Reading an antibody interface on a RelE/ParE family toxin

A tryptophan on a strand near the N terminus is the landmark of this site. Beside it lie a small hydrophobic patch and a helical surface rich in aspartate and glutamate. The target is a bacterial RelE/ParE family toxin from a type II toxin-antitoxin system, and the binder is an antibody Fv.

Target sequence: MRIIWSPLAVDRASEIADYIAQDKPSAAEKWIDTVFSKVEQLKSSPEIGRIVPEIKDSQFRELIYGNYRIIYRIETKQISILTIRHGKQILPINEIRLQA

Starting Fv: VH: QVQLVESGGGVVRPGRSLRLSCAASGFTSDPKAMNWVRQAPGKGLEWVAYISYSGSVKYYRDSVKGRFTISRDDSKNTLYLQMNSLRTEDTAVYYCARKESQKLETVLYAGTMAVWGLGTTVTVSS VL: DIVMTQSPLSLSVTPGEPASISCRSSQSLYHRHLGNQLDWYLQKPGHSPQLLIYLASNRASGVPDRFSGSGSGTEYTLKISRVEAEDVGVYYCMQTRFHPYTFGQGTKLEIK

Predicted starting complex, target first:
Amino acid sequence: MRIIWSPLAVDRASEIADYIAQDKPSAAEKWIDTVFSKVEQLKSSPEIGRIVPEIKDSQFRELIYGNYRIIYRIETKQISILTIRHGKQILPINEIRLQA
Amino acid sequence: QVQLVESGGGVVRPGRSLRLSCAASGFTSDPKAMNWVRQAPGKGLEWVAYISYSGSVKYYRDSVKGRFTISRDDSKNTLYLQMNSLRTEDTAVYYCARKESQKLETVLYAGTMAVWGLGTTVTVSS
Amino acid sequence: DIVMTQSPLSLSVTPGEPASISCRSSQSLYHRHLGNQLDWYLQKPGHSPQLLIYLASNRASGVPDRFSGSGSGTEYTLKISRVEAEDVGVYYCMQTRFHPYTFGQGTKLEIK
């Protein structure tokens, strides 16, 4: 299955990396590398992430990396990366359902 | 199509302040990272400041740190540049530019300034 | 800060002939996940800058296919296969790999 990054997910990942880089540029590089590595696993194992508890729909899953939640949706021919959120942030369920 | 229009430029003496605004219009449902870029008369482009989509991350070129502040008000679709302690070297046309993220199949695309405003002129002279 | 160096700083081209502009960075702009984070802009006389090429080699929407970008790491090239009168202006490379973002000095293209 192919991986599609939504524009929102691109913006979120970029901001998190920029935030980390203000303190430690090398930590931002490591964070990005790890995010891509985790997302790559979804090509062969789309159901490896747990169901997003706020949504209660088996199509909407998440990978966890530290305090970050990588929210994705399993679709017929693709996996859409919908957003990346800090675990303390309230998940905007309605907006996520309306994406890709 | 997003359109950007800058305002707030003018002629001021050194040491004074100006506030630039950049109003976005068109379909702007999601906030995007924004930049200010300037161009002195007869010179090249010079990046000035960056603000992330949420406003939580800001970067400045060294020559403006401590004098300029970038901010945003997403309820008004407006970007600001507060310019304090202006110097003659700050004389330029100031552009706002909006980052566009593209949906790509397997490649994350970031960092491009695809939409530019018309520019507003700041002149700092005695 | 990453220094971006363009060459030539100016060129005059006969209409219909090719043009080539080089851009060199003081550090590699390559990111193994994001690619070569180098963009090209054109500023036509009296206008705001416009994006031509992103990620070293991708044409922006509406950009004619006579424009092409190539390169990796620290060396990048913008080529125009057949220069037209509307291509007059100043071309800038810009890196987005590291903050702060930095531009090259610009290359002025004129028609002979």

All structures here are computer models, and all binding effects are predicted from them, not measured. Antibody residues carry H: for the heavy chain or L: for the light chain, while target residues have no prefix. Numbering is sequential along each chain and follows no antibody scheme.

At the start, CDR-H2 lies against the helix bearing Glu15, Asp18, Tyr19 and Gln22. CDR-H3 covers the region from Arg2 to Asp11, including Trp5, and the light chain meets Glu29, Asp33 and Phe36. Each variant is made from, and compared with, the parent sequence, meaning the best design so far.

For H:S52K with H:S101M, the predicted direction of binding is sharply downward. In the parent, H:Ser52 hydrogen-bonds to Glu15, while H:Ser101 bonds to Asp11 and rests against Pro7 and Val10. The variant cannot be placed reliably, so its contacts are unknown. Long side chains may fit poorly where serines sit so close to the target, even when one offers a complementary charge.

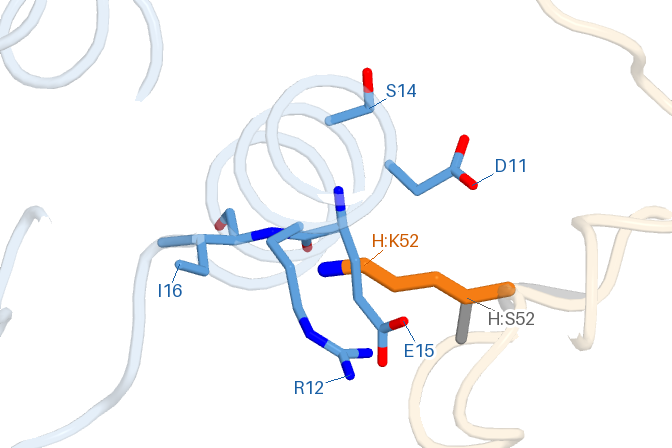
H:S52K near Asp11, Arg12 and Glu15, with the variant laid onto the parent's pose; in the close-ups the old side chain is gray, the new one orange and target residues blue. Only one of the repeated predictions is pictured each time, with dashes for its possible hydrogen bonds; the discussion ignores those that don't recur across predictions.

In silico, the affinity of the H:S52R and H:T106H variant falls far below the parent's. Again the serine bond to Glu15 is given up, whereas H:Thr106 only grazes Ile3, and no dependable model of the complex emerges. Both long, basic replacements of H:Ser52 accompany large losses, which suggests limited room, although neither is tested alone.

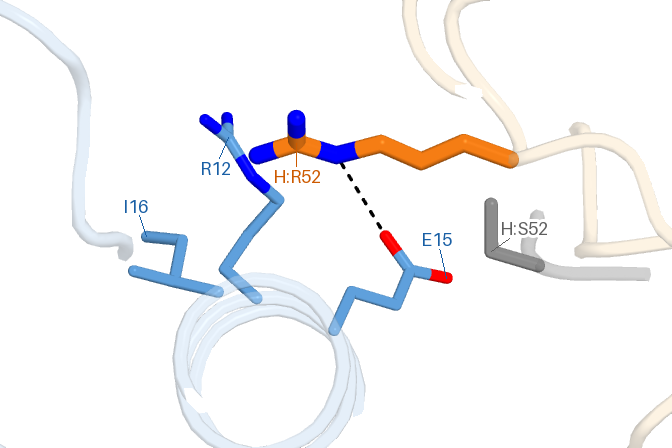
H:S52R beside Arg12, Glu15 and Ile16.

With H:Y59L and L:H33L, the binder is predicted to bind much more weakly. The parent's H:Tyr59 lies against Asp18 and Gln22 and bonds to the Asp18 backbone. L:His33 bonds to Asp33 while touching Ile32 and Phe36. Leucine side chains can supply neither hydrogen bond, a plausible cost, but the variant's pose is too uncertain to confirm it.

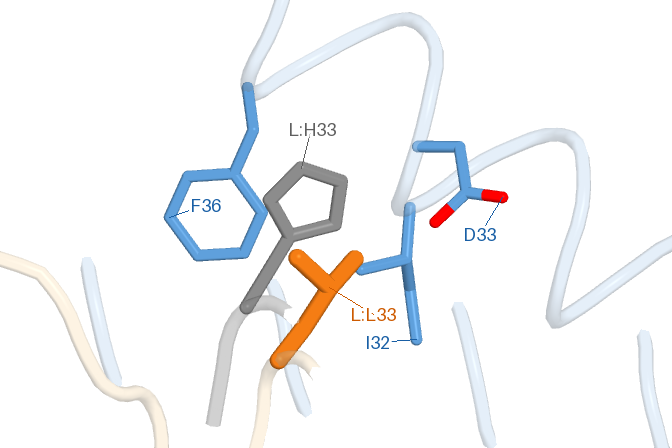
L:H33L among Ile32, Asp33 and Phe36.

The H:S54I and L:R32T variant is expected to bind far less strongly. It removes the hydrogen-bond partner that H:Ser54 offers Glu15, and the salt bridge from L:Arg32 to Asp33. With no trustworthy pose, we can only infer that these acidic residues are left less well satisfied.

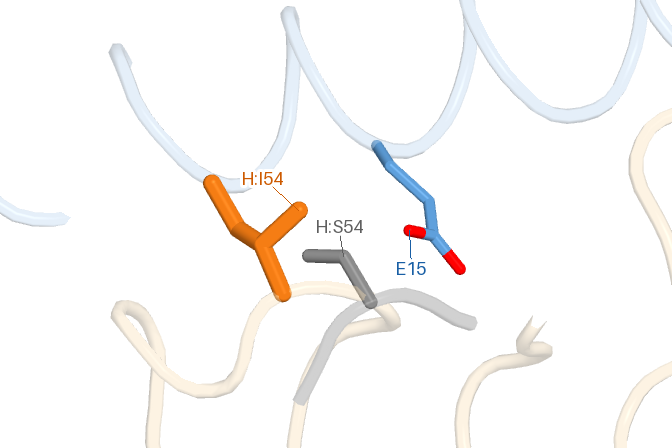
H:S54I next to Glu15.

For H:V57M with H:T106N, computed binding points steeply downward. H:Val57 nestles against Asp18, Tyr19 and Gln22 in the parent, while H:Thr106 hardly reaches the target. A long, flexible methionine may suit that surface less than a compact valine, but the binding geometry is unresolved and either mutation could be responsible.

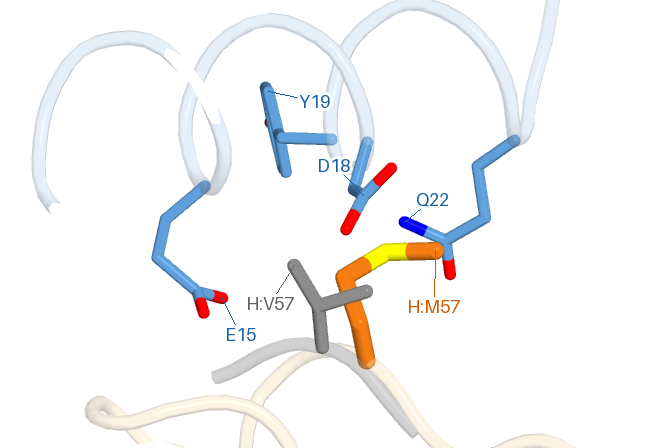
H:V57M with Glu15, Asp18, Tyr19 and Gln22.

In silico, H:K32Q with H:E105I brings a large decline in affinity. The parent pairs H:Lys32 with Asp11 and H:Glu105 with Arg2, and neutral replacements can form neither salt bridge. Lost charge pairing is a possible explanation, though the variant has no reliable pose to inspect. The starting design is still the parent sequence.

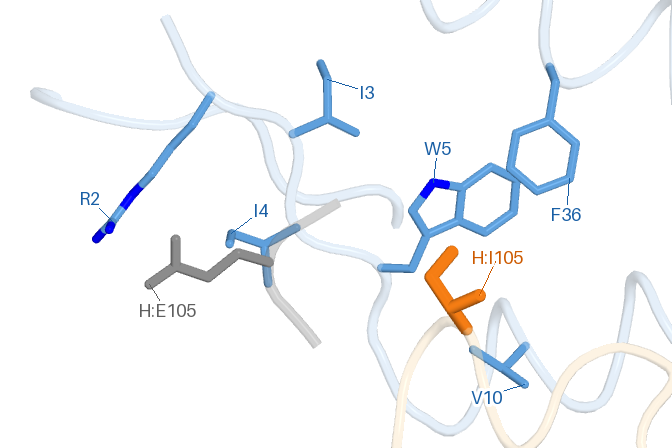
H:E105I near Arg2, Ile4 and Trp5, with the variant laid onto the parent's pose.

With H:K99N and H:V107G, the binder is predicted to bind more strongly, and it becomes the parent sequence. H:Val107 has no lasting target contact, but H:Gly107 makes a backbone-to-backbone hydrogen bond with Trp5. H:Lys99 only brushes Asp11 and Ser14, and H:Asn99 makes no consistent contact.

The surroundings change too. H:Tyr109 settles onto Ser6, Pro7 and Val10, while the bonds from H:Tyr50 to Asp18 and from H:Ser101 to Asp11 disappear, as does the contact of H:Val57 with Gln22. Glycine permits backbone angles that valine disfavors, so it may let CDR-H3 reach the target's strand. The two mutations arrive together, however, and share the credit.

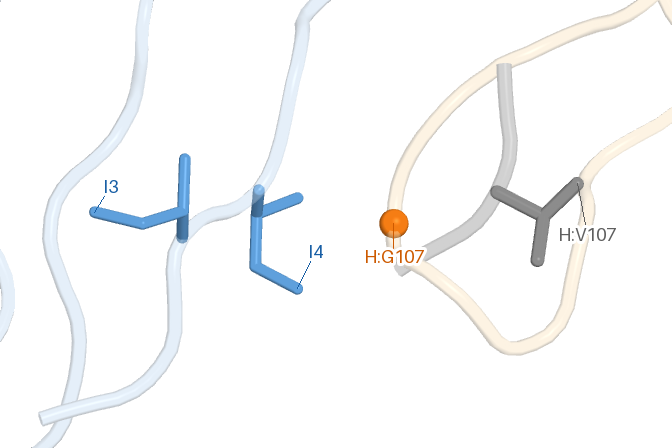
H:V107G near Ile3 and Ile4, with the old binder laid onto the new pose.

The H:S56R and H:S101H variant is expected to bind more strongly than that parent, and both mutations are carried forward. H:Arg56 trades the serine's hydrogen bond to Glu15 for packing against Glu15 and Tyr19. H:Ser101 by now only skims Pro7 and Asp11, whereas H:His101 presses against both and bonds to Asp11. Its ring plausibly spans a gap that serine cannot. The gain comes despite losing the H:Lys32 salt bridge to Asp11, the H:Tyr53 bond to Arg12 and a backbone bond from H:Ser54 to Glu15.

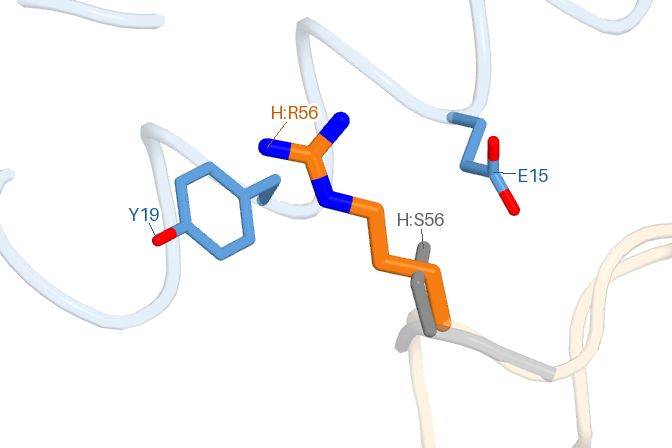
H:S56R beside Glu15 and Tyr19.

For H:Y59K with L:R97H, predicted binding moves downward. H:Lys59 still touches Asp18 but loses the tyrosine's bond to that residue's backbone and its packing against Gln22. The neighboring H:Lys58 backbone also lets go of Gln22, and L:His97 does not replace the arginine's salt bridge to Glu29. H:Tyr53 regains its bond to Arg12, apparently too little to offset losses on both chains.

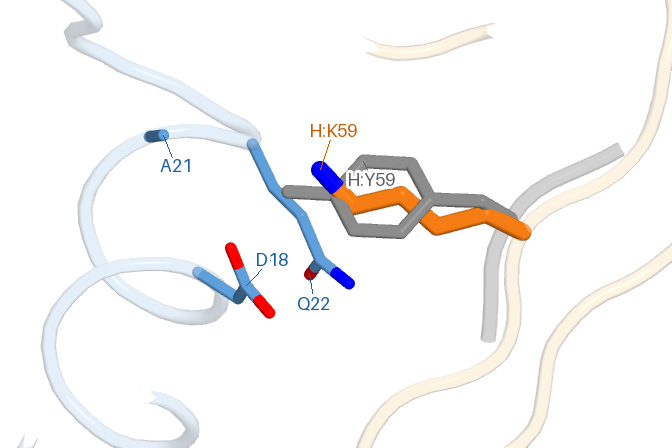
H:Y59K with Asp18, Ala21 and Gln22.

In silico, H:G111L improves affinity, giving a new parent sequence. Glycine here has no stable contact with the target, while H:Leu111 lies against Val10. H:His101 also gains a bond to the Pro7 backbone, although H:Tyr109 loses a contact with Trp5 and L:Arg32 loses its salt bridge to Asp33. Because this mutation stands alone, the gain belongs to it, most likely through better burial of the hydrophobic surface around Val10.

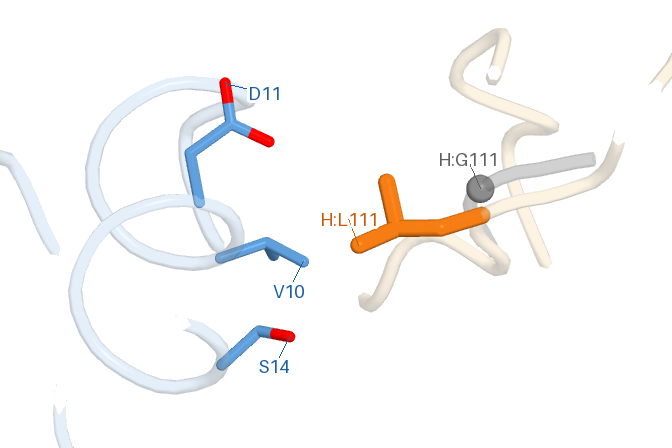
H:G111L near Val10, Asp11 and Ser14.

With H:R56S and H:M113A, the binder is predicted to bind about as strongly as the parent, which is kept. H:Ser56 recovers its hydrogen bond to Glu15 in place of the arginine's packing, the H:Ser54 backbone bonds to Glu15, and H:Tyr53 reaches Leu8. Neither H:Met113 nor H:Ala113 engages the target. Serine and arginine seem to offer comparable ways of meeting Glu15.

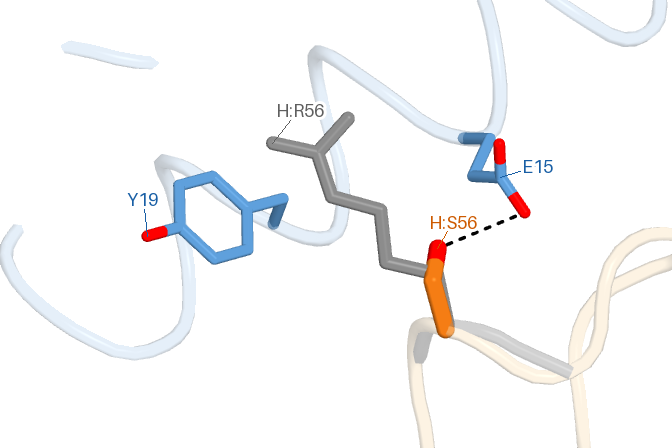
H:R56S beside Glu15 and Tyr19.

The L:F98D variant is expected to bind about equally well and is not retained. L:Phe98 makes only glancing contact with Glu29, and L:Asp98 puts a negative charge near that carboxylate. Meanwhile L:Arg32 regains its salt bridge to Asp33. The effects may cancel, or water may screen the repulsion at this lightly engaged position.

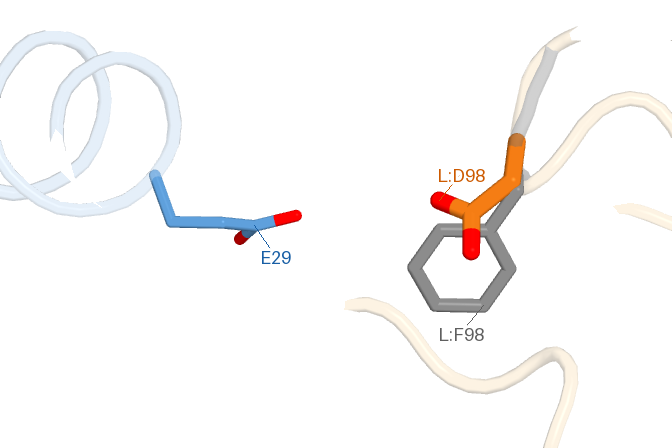
L:F98D next to Glu29.

For H:H101Y with L:H33I, the computed direction is downward. H:Tyr101 still covers Pro7 and bonds to Asp11, but lacks the histidine's bond to the Pro7 backbone. L:Ile33 contacts Ile32 and Phe36 but gives up the bond to Asp33, although L:Arg32 again pairs with that aspartate. Each position keeps packing and loses a polar interaction, so either could account for the decline.

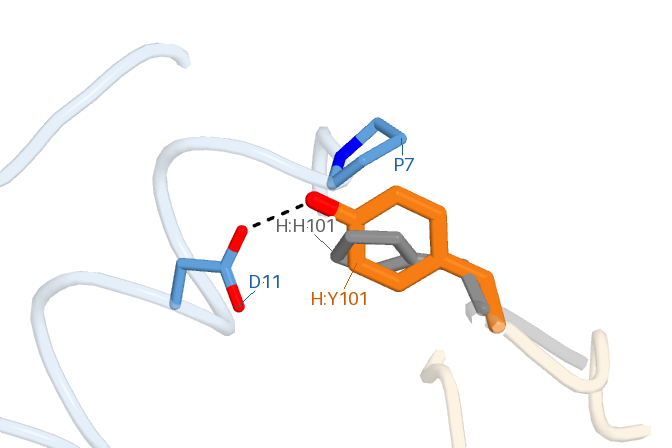
H:H101Y with Pro7 and Asp11.

In silico, the affinity of the H:R56S and H:N99E variant is on par with that of the parent, which stays. H:Ser56 again bonds to Glu15, and H:Glu99, like the asparagine, has no persistent contact. H:Tyr53 gains Leu8, while L:His33 loses its bond to Asp33. Removing H:Arg56 has now twice made little difference, suggesting that H:His101 contributes more to their joint gain, though each reversion has a companion mutation.

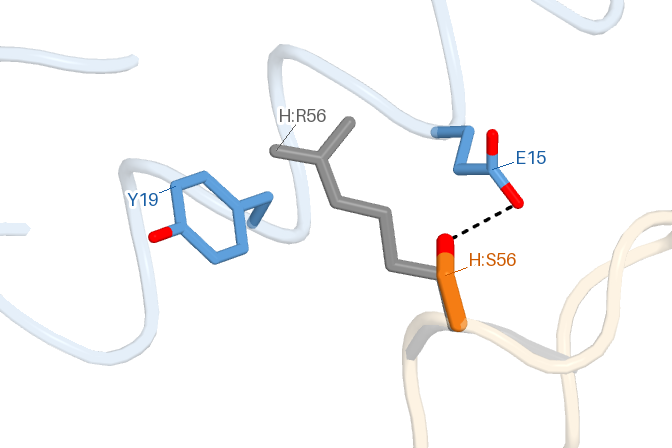
H:R56S, from the variant also carrying H:N99E, with Glu15 and Tyr19.

With H:Y53D, the binder is modelled to bind about as strongly as before, and the parent is unchanged. H:Tyr53 spreads across Asp11, Arg12 and Glu15. H:Asp53 instead forms a salt bridge with Arg12 while sitting close to both acids. On this mixed surface, the attraction plausibly balances the repulsion and lost packing.

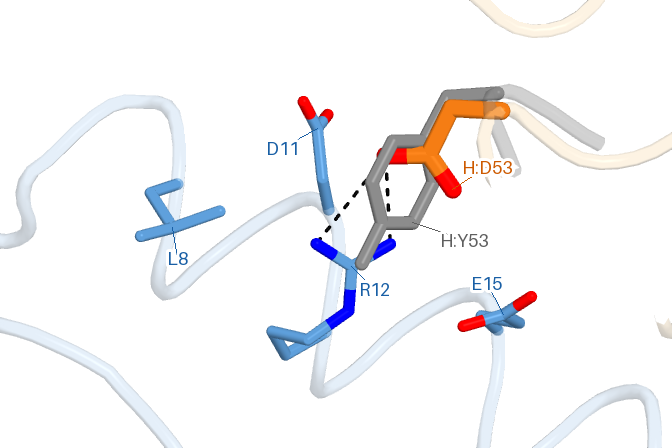
H:Y53D among Leu8, Asp11, Arg12 and Glu15.

The H:V57Y and L:L34Q variant is expected to bind far less strongly. H:Tyr57 keeps the valine's contacts with Glu15 and Tyr19 but loses Asp18, and H:Arg56 now lies near the similarly charged Arg12. L:Leu34 rests against Phe36, which L:Gln34 scarcely reaches. Extra bulk in CDR-H2 and poorer cover of an aromatic ring are both credible causes.

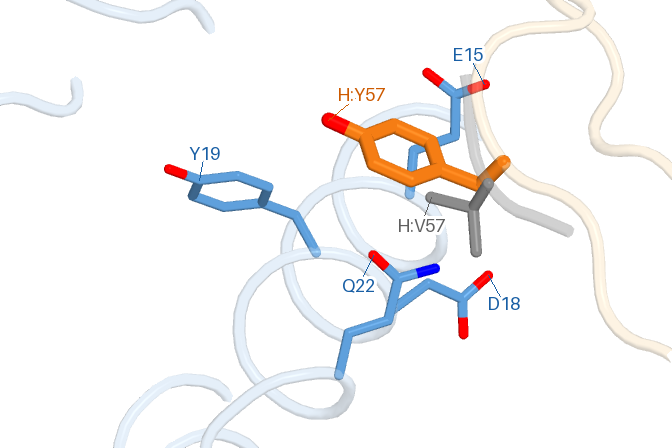
H:V57Y with Glu15, Asp18, Tyr19 and Gln22.

For H:H101T alone, predicted binding goes down. H:Thr101 still touches Pro7 but bonds to neither its backbone nor Asp11. Elsewhere L:His33 loses its bond to Asp33, while H:Lys32, H:Tyr50 and H:Tyr53 recover polar contacts with Asp11, Asp18 and Arg12, respectively. These do not compensate. The comparison isolates the value of histidine here, which probably lies in combining reach with well-placed hydrogen bonds.

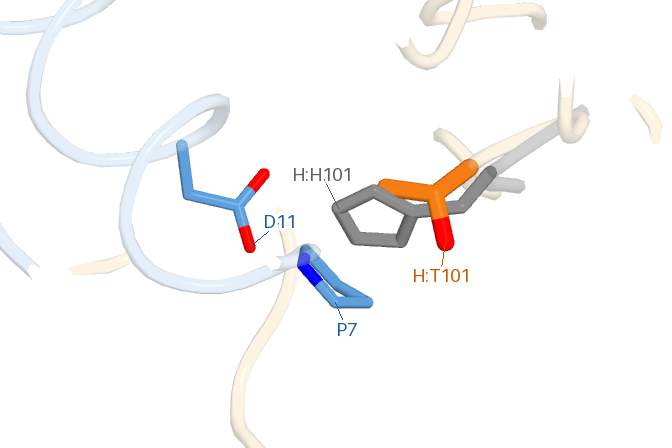
H:H101T with Pro7 and Asp11.

In silico, L:H33N leaves affinity about level with the parent's and is not adopted. L:Asn33 preserves both the hydrogen bond to Asp33 and the contact with Phe36. An amide can mimic a histidine's donor nitrogen, so the ring seems dispensable. Leucine and isoleucine lack that donor, consistent with their poorer predictions, though both come with another mutation.

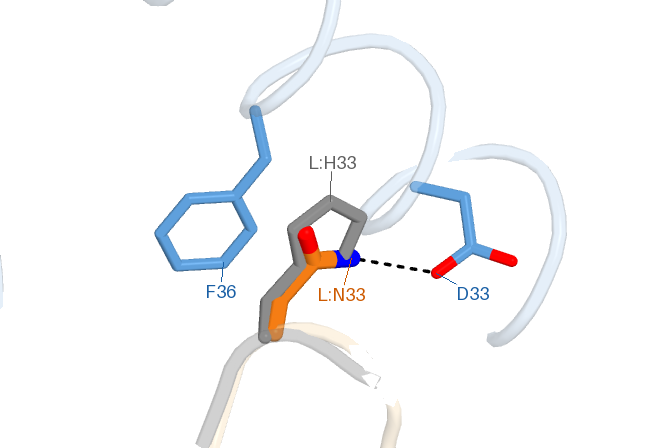
L:H33N beside Asp33 and Phe36.

The best design overall is the parent sequence established by H:G111L, which also carries H:S56R, H:K99N, H:S101H and H:V107G. It is predicted to bind far better than the start, and its interface is modelled with confidence.

Final Fv: VH: QVQLVESGGGVVRPGRSLRLSCAASGFTSDPKAMNWVRQAPGKGLEWVAYISYSGRVKYYRDSVKGRFTISRDDSKNTLYLQMNSLRTEDTAVYYCARNEHQKLETGLYALTMAVWGLGTTVTVSS VL: DIVMTQSPLSLSVTPGEPASISCRSSQSLYHRHLGNQLDWYLQKPGHSPQLLIYLASNRASGVPDRFSGSGSGTEYTLKISRVEAEDVGVYYCMQTRFHPYTFGQGTKLEIK

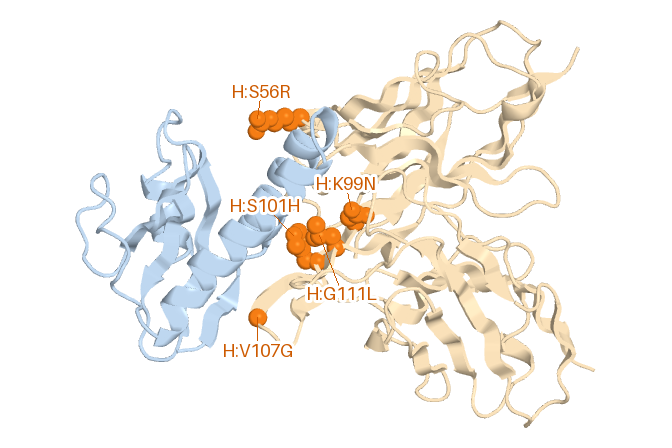
The final complex, with the target pale blue, the binder pale orange and side chains that differ from the start as orange spheres.

The predictions favor a CDR-H3 that fits closely along the target's strand and the start of the following helix. H:Gly107 and H:Glu105 offer backbone bonds to Trp5 and Arg2, while H:Leu108, H:Tyr109 and H:Leu111 give hydrophobic cover to Trp5, Pro7, Val10 and Phe36. H:His101 supplies a polar ring that reaches both Asp11 and the Pro7 backbone.

Along the acidic helix, they favor small hydrogen-bonding residues at H:Ser52 and H:Ser54, a compact H:Val57 and an aromatic H:Tyr59. On the light chain, they favor histidine or asparagine at L:33 facing Asp33, hydrophobic L:Leu34 against Phe36, and positive L:Arg97 against Glu29. Most of these preferences rest on paired mutations and are less certain. H:53, H:56 and L:98 tolerate the alternatives tried. The predictions argue against shortening H:His101 to threonine, crowding H:52 or H:57 with larger side chains, and swapping the polar partners of the target's acids for hydrophobic residues.